Scientist: The target is a YCII-related domain-containing protein from Alphaproteobacteria.

Target sequence: MKYGLFIYEDESLYGLDEAGPKIQEIVGKHMAFSQELGEACTGGAGLMSTATATTVRKSGGKKTVHDGPFAEAREQLGGFYLIEAADIDEAIEIAKKVPILQDGAIEIRPLVGE

Starting nanobody, numbered sequentially along its chain: QVQLVESGGGMVQPGGSLRLSCAASGFTFSDYYMSWVRRAPGKGPEWVSTISPKEGTTDYADSVKGRFTISRDNAKNTLYLQMNSLKPEDTALYYCAKLSIDESGMTFYWGQGTQVTVSS

Predicted starting complex, target first:
Amino acid sequence: MKYGLFIYEDESLYGLDEAGPKIQEIVGKHMAFSQELGEACTGGAGLMSTATATTVRKSGGKKTVHDGPFAEAREQLGGFYLIEAADIDEAIEIAKKVPILQDGAIEIRPLVGE
Amino acid sequence: QVQLVESGGGMVQPGGSLRLSCAASGFTFSDYYMSWVRRAPGKGPEWVSTISPKEGTTDYADSVKGRFTISRDNAKNTLYLQMNSLKPEDTALYYCAKLSIDESGMTFYWGQGTQVTVSS
Repeated sequence: MKYGLFIYEDESLYGLDEAGPKIQEIVGKHMAFSQELGEACTGGAGLMSTATATTVRKSGGKKTVHDGPFAEAREQLGGFYLIEAADIDEAIEIAKKVPILQDGAIEIRPLVGE
Repeated sequence: QVQLVESGGGMVQPGGSLRLSCAASGFTFSDYYMSWVRRAPGKGPEWVSTISPKEGTTDYADSVKGRFTISRDNAKNTLYLQMNSLKPEDTALYYCAKLSIDESGMTFYWGQGTQVTVSS
């Protein structure tokens, strides 16, 4: 079965020291994690900060555009993996290994059509 | 075609030193984050060290800080890991790793690894 792993963190952890050791640490830890994931990883991406986000919202039949992320939350979507796992229990064990330097969450969602 | 070829591994006694090299080709080496990752027998991959693009800010796992030094020679397209005061716990297969970002998203590349064995 295929799952999405959606990574939420407080991105301010990285914005205080862009050239600092936290960026090297998280980049390196994701490199290590993706090696373990190997062929089970079928896709993924890291996202730039919410400062680069644009939201298109449809409400009442009208579309509007505004700068910034859709969600007003401390922990924002920062990246994702697409994985192949036998079941949700395996997907949970994989998600536990996703690097998060401080507080955060991994939301696991089965893909439609699996 | 991205290629990463690690070398410099071998057998060494505790307290010894080794210098690992990673020859890189198929990309503009100086533009990319590079890391060392290791796999000990029966364990998953462990991040060792990362160096940022260009002349590079470095960072290290706590287990190797003060003993290991990552460096890069952008003229030779080569990544290095100087390993001093080696311990039996450092025994592992060491991989050179590259992060690539393209129209397909983020992609990670590894070489075949070089074996480091620290034993009395």

All structures and binding effects here are computed predictions, not measurements.

In the first trial, do Ser35→Met and Asp59→Gly together give this binder better affinity than the starting design has?

Colleague: No, poorer predicted affinity. The binder's Ser35, in CDR1, grazes target Gly28 and Met31, while its Asp59, in CDR2, rests against target Pro21 near the like-charged Glu25. The variant has no reliable modelled placement, and neither change can be blamed alone. The starting design remains the incumbent, our best so far.

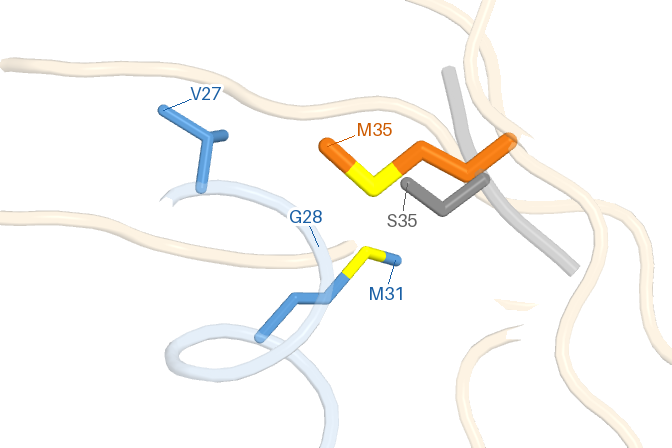
Ser35→Met near target Val27, Gly28 and Met31, with the old side chain gray, the new one orange and target residues blue. In every panel, a dashed line is a polar contact in that particular model; the description keeps to bonds found in a majority of the models.

Scientist: How does the variant with Thr57→Met and Met106→Asn fare against the incumbent?

Colleague: It fares about equally in the predictions, so neither change is kept. In CDR2, position 57 trades contact with target Gln24 for Ala19. In CDR3, Met106 leans on target Ala45, whereas asparagine finds no steady partner. Either these contacts matter little or the effects cancel.

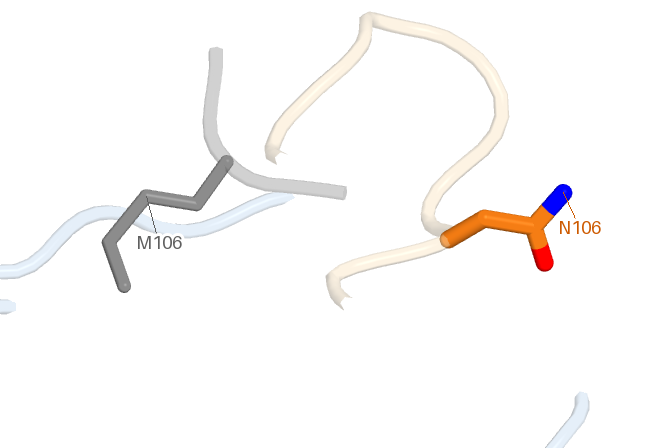
Met106→Asn, with the old binder laid onto the new pose and no target residue close enough to draw.

Scientist: Does Asp59→Pro bring about stronger binding than the incumbent's?

Colleague: Yes, stronger binding is predicted, and this becomes the incumbent. Proline keeps the contact with target Pro21 and also fits against Gln24 and Glu25. Removing a negative charge beside that glutamate probably helps, and the ring may steady the backbone. Elsewhere, binder Tyr33 gains a hydrogen bond to the target's Glu18 backbone and contact with Gln24, while binder Ser52 reaches target Ala19.

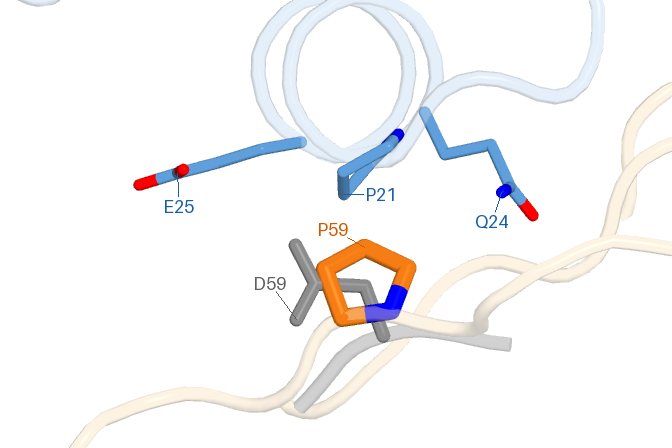
Asp59→Pro with target Pro21, Gln24 and Glu25.

Scientist: Consider Ser35→Phe. Does it raise, lower or preserve binding?

Colleague: It lowers predicted binding sharply. The small serine only brushes target Gly28 and Met31, and with phenylalanine no convincing complex emerges. My inference is that an aromatic ring needs more room than the target helix leaves here.

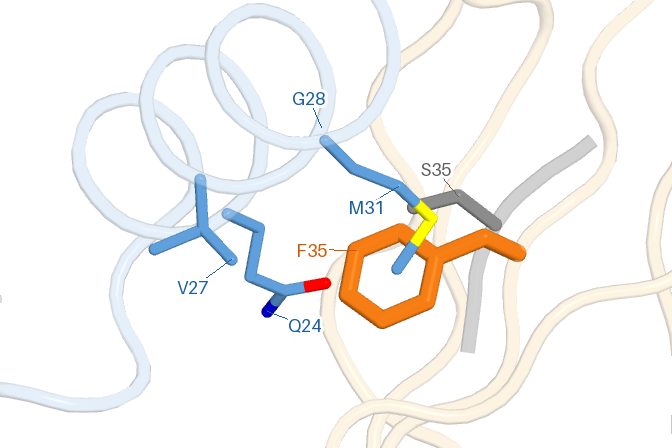
Ser35→Phe with target Gln24, Val27, Gly28 and Met31.

Scientist: After Pro59→Gln, does the binder hold the target more or less avidly?

Colleague: Far less avidly, the predictions suggest. Glutamine still meets target Pro21 and Gln24, adding a backbone hydrogen bond to the latter, but leaves Glu25. Nearby hydrogen bonds rearrange: binder Thr57 and Thr58 gain some, while Ser52 and Thr57 lose their backbone bonds to target Gln24. Binder Lys54 also loses its salt bridge with target Glu18. Proline may therefore help organize the whole loop.

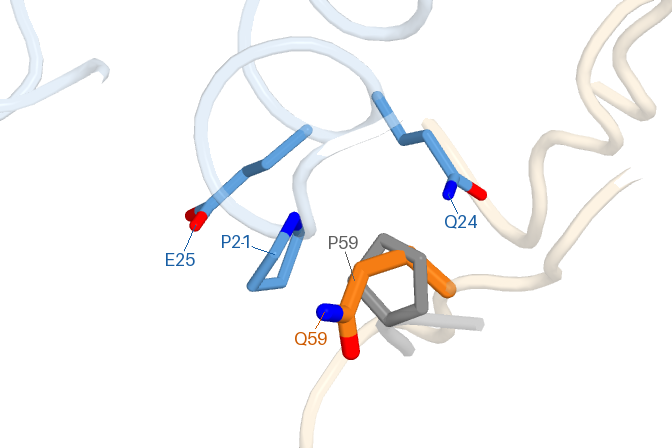
Pro59→Gln with target Pro21, Gln24 and Glu25.

Scientist: Does Tyr33→Lys give better affinity than the incumbent has?

Colleague: No, poorer computed affinity. At this CDR1 position, lysine preserves the hydrogen bond to the target's Glu18 backbone but gives up tyrosine's packing against Ile23, Gln24 and Val27. A new contact between binder Thr57 and target Pro21 apparently cannot compensate. A broad ring probably suits this partly hydrophobic patch better than a flexible, charged chain.

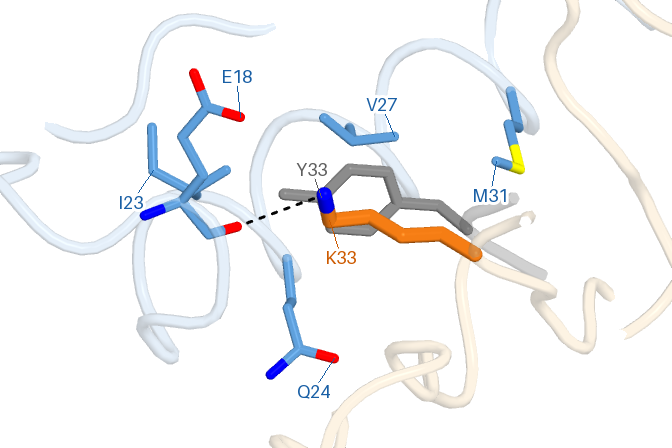
Tyr33→Lys with target Glu18, Ile23, Gln24 and Val27.

Scientist: How does the Ser52→Met variant compare with the incumbent?

Colleague: It is predicted to fare much worse. Ser52, in CDR2, lies against target Ala19 and Gln24 and makes a backbone hydrogen bond to Gln24. Methionine touches both, plus Glu18, but that bond disappears. The longer side chain may push the loop out of position, so touching more residues need not help.

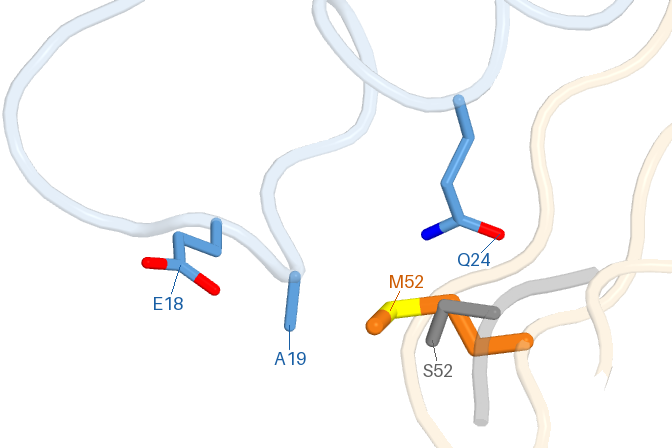
Ser52→Met with target Glu18, Ala19 and Gln24.

Scientist: Does Ser35→His bring about stronger binding?

Colleague: No, modelled binding weakens greatly. There is no trustworthy pose from which to read new contacts. Histidine is more polar than phenylalanine, yet also puts a ring where serine just reaches target Gly28 and Met31, which points to bulk as the problem.

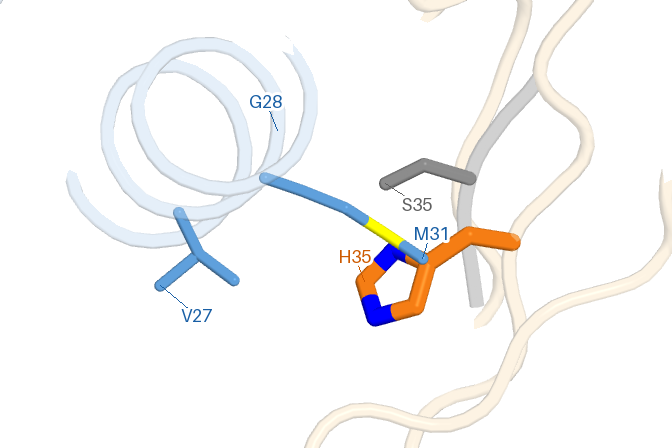
Ser35→His with target Val27, Gly28 and Met31.

Scientist: Consider Thr50→His. Does it raise, lower or preserve binding?

Colleague: It lowers expected binding by a wide margin. Thr50, in CDR2, sits against target Gln24 and hydrogen-bonds to its backbone. The histidine variant cannot be placed with confidence. A short hydroxyl-bearing side chain plausibly fits close to the helix, where an imidazole ring would crowd it.

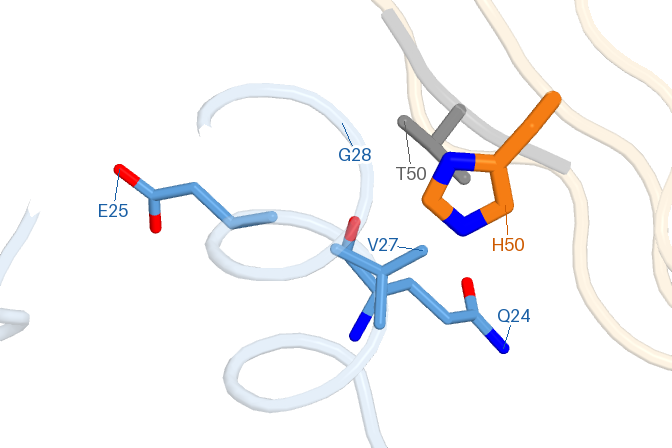
Thr50→His with target Gln24, Glu25, Val27 and Gly28.

Scientist: After Ser35→Asn, is binding more or less avid?

Colleague: Much less avid, by prediction, and again the pose is uncertain. Asparagine is polar like serine and only moderately larger, so polarity alone seems insufficient opposite target Gly28 and Met31.

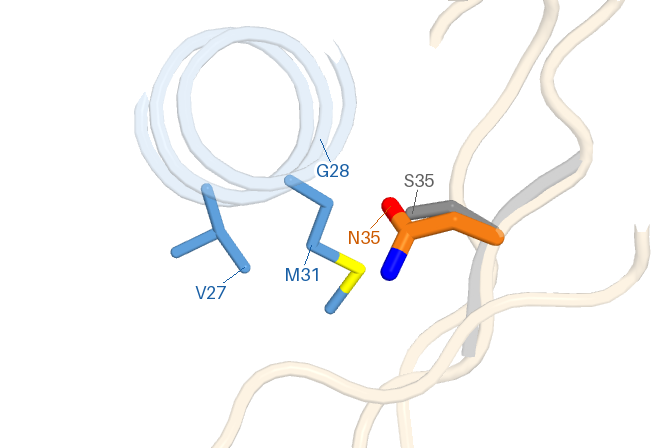
Ser35→Asn, laid onto the earlier design's pose, with target Val27, Gly28 and Met31.

Scientist: Does Ser35→Ile give better affinity than the incumbent has?

Colleague: No, far poorer predicted affinity, with no dependable placement. A hydrophobic side chain might seem a natural partner for target Met31, which serine only skims. But neighbouring Gly28 has no side chain and probably lets the target helix approach too closely for isoleucine to fit.

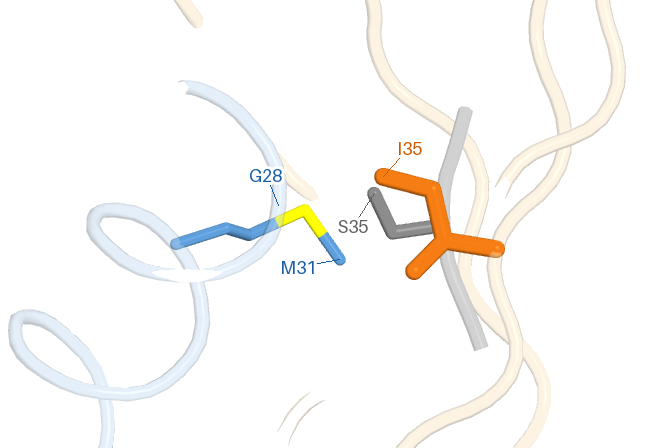
Ser35→Ile with target Gly28 and Met31.

Scientist: How does the trial pairing Thr58→Pro with Pro59→Ser fare?

Colleague: Much worse than the incumbent, as computed. Binder position 58 has only glancing contact with target Gln24 either way. Ser59 forms hydrogen bonds with target Pro21 and Gln24 but loses Glu25. Binder Ser35 gains contact with target Met31, while the binder's Tyr33 and Ser52 stop packing against target Gln24 and its Lys54 loses the salt bridge. Shifting proline one place earlier seems no substitute, though the two changes cannot be separated.

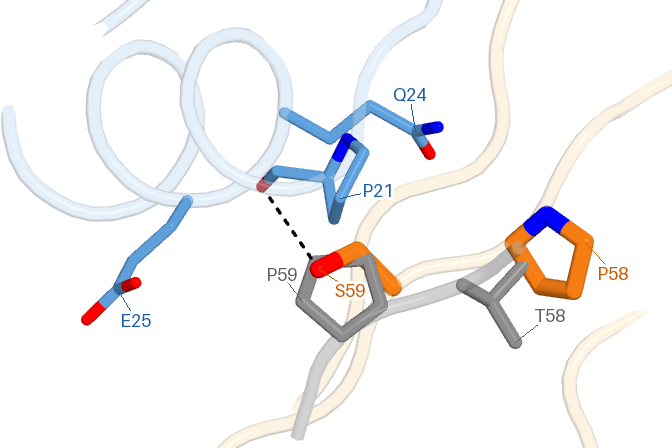
Thr58→Pro and Pro59→Ser with target Pro21, Gln24 and Glu25.

Scientist: Does Ser35→Thr bring about stronger binding?

Colleague: No, predicted binding weakens, though less than with the other single changes here. Threonine settles against target Met31, as does the binder's framework Trp110. However, binder Ala97 loses that same partner, and binder Met106 loses target Gly44. Even one added methyl group appears to disturb the fit.

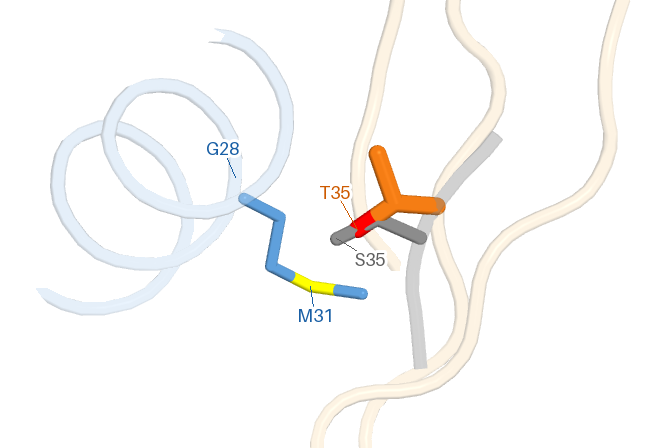
Ser35→Thr with target Gly28 and Met31.

Scientist: Consider Phe108→Val. Does it raise, lower or preserve binding?

Colleague: It raises predicted binding, and Val108 joins Pro59 in the incumbent. In CDR3, phenylalanine spans target His30, Met31 and Ser34, whereas valine touches only Met31. Binder Ala97 and Met106 lose contacts too. In return, binder Ser35 and Trp110 close onto target Met31, and framework Arg39 hydrogen-bonds to target Gln35. The smaller hydrophobic side chain may let the helix seat better against the framework.

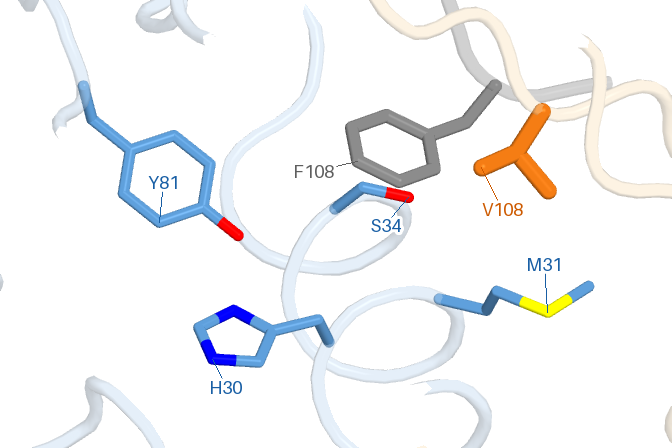
Phe108→Val with target His30, Met31, Ser34 and Tyr81.

Scientist: After Phe29→Val and Tyr32→His, does the binder hold on more or less avidly?

Colleague: More avidly, it seems from the predictions, so both are carried forward. Neither CDR1 position touches the target consistently before or after, so the contacts don't explain the gain. An effect on loop shape is possible, and neither change can take the credit alone.

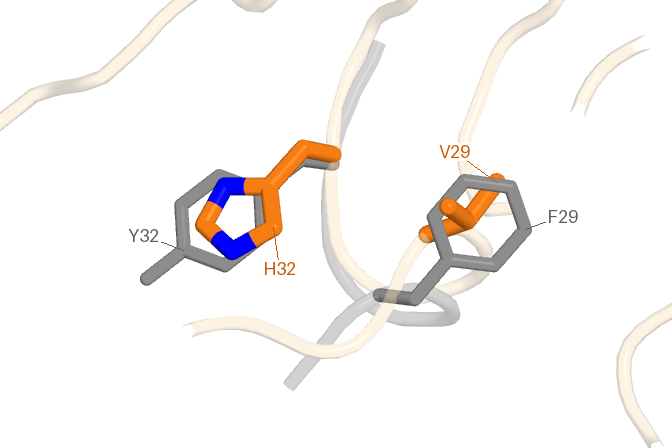
Phe29→Val and Tyr32→His, with no target residue near enough to draw.

Scientist: Does Thr58→Val give better affinity than this new incumbent has?

Colleague: No, about equal predicted affinity, so threonine stays. These similarly shaped residues both just brush target Gln24, suggesting the hydroxyl matters little. Binder Thr50 loses its hydrogen bond to that residue's backbone but gains contact with target Gly28, and binder Thr57 reaches target Pro21.

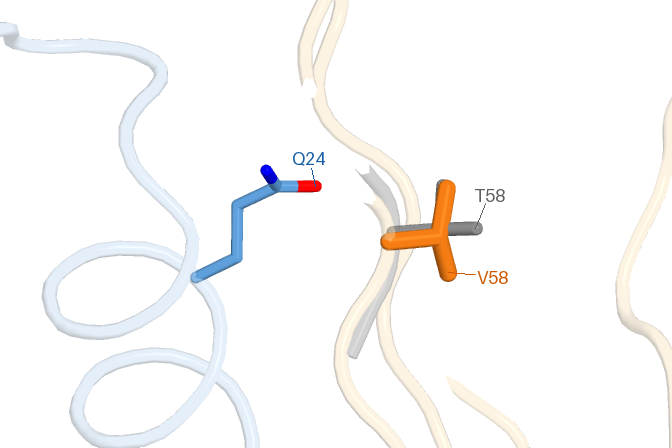
Thr58→Val with target Gln24.

Scientist: How does the variant with Ser52→Asn and Val108→Phe fare?

Colleague: It is expected to fare worse than the incumbent. Asn52 stays against target Gln24 but lacks the backbone hydrogen bond, as methionine did. Phe108 reaches target Ser34 as well as Met31, but reverses a change that helped on its own. Either or both could be responsible.

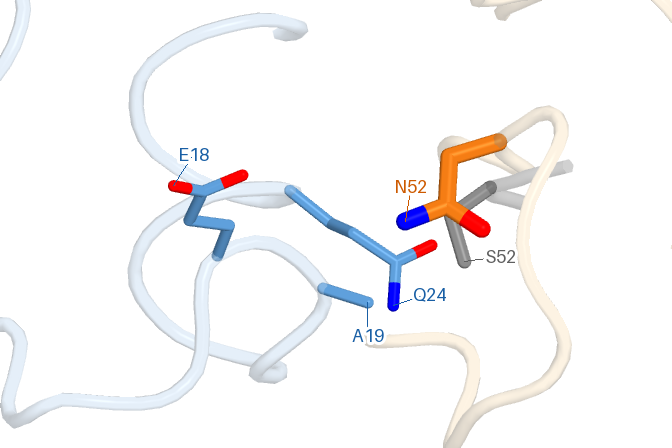
Ser52→Asn with target Glu18, Ala19 and Gln24.

Scientist: Do Lys54→Tyr and Pro59→His bring about stronger binding?

Colleague: No, computed binding weakens. Tyr54 keeps lysine's contacts with target Glu18 and Ala19, without the positive charge. His59 keeps proline's partners and adds a backbone hydrogen bond to target Gln24. Binder Thr57 gains hydrogen bonds, but Thr50 and Ser52 lose theirs to target Gln24. This resembles the rearrangement with Gln59, although this trial isolates neither change.

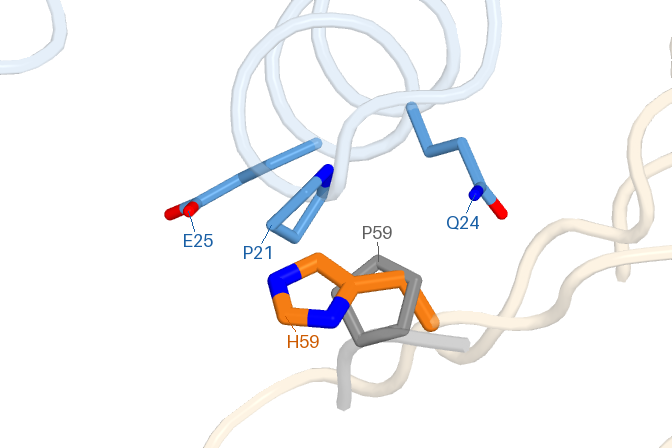
Pro59→His with target Pro21, Gln24 and Glu25.

Scientist: Which design ranks best overall?

Colleague: The one carrying Phe29→Val, Tyr32→His, Asp59→Pro and Phe108→Val. It is predicted to bind far better than the start, with a confidently modelled interface.

Its sequence: QVQLVESGGGMVQPGGSLRLSCAASGFTVSDHYMSWVRRAPGKGPEWVSTISPKEGTTPYADSVKGRFTISRDNAKNTLYLQMNSLKPEDTALYYCAKLSIDESGMTVYWGQGTQVTVSS

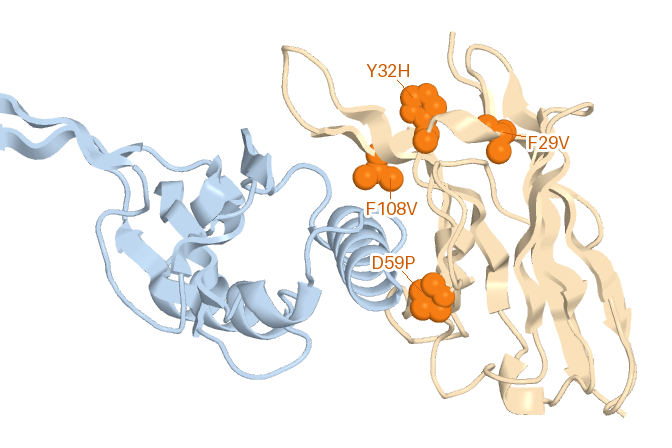
The whole final complex, with the target pale blue, the binder pale orange and side chains that differ from the start as orange spheres.

Scientist: What does this target want from a binder?

Colleague: The predictions favor a close fit along its helix from Pro21 to Glu36. Around target Gln24, they favor an aromatic Tyr33, small residues at binder positions 50 and 52, and proline at 59. Binder Thr50, Ser52 and Thr57 supply hydrogen bonds to that glutamine, while Lys54 lies against the target's Glu18 and Ala19.

Around target Met31, they favor a tiny Ser35 and a compact, hydrophobic Val108, alongside binder Leu99 and Trp110. Framework Val37, Arg39, Pro45 and Trp47 cover more of the helix, though no trial varies them. Binder Val29 and His32 are favored as a pair, for reasons that remain unclear.

They argue against anything larger than serine at binder position 35, bulk at 50 or 52, lysine at 33, phenylalanine at 108, and replacing Pro59, whether with a neutral glutamine or with an aspartate beside target Glu25.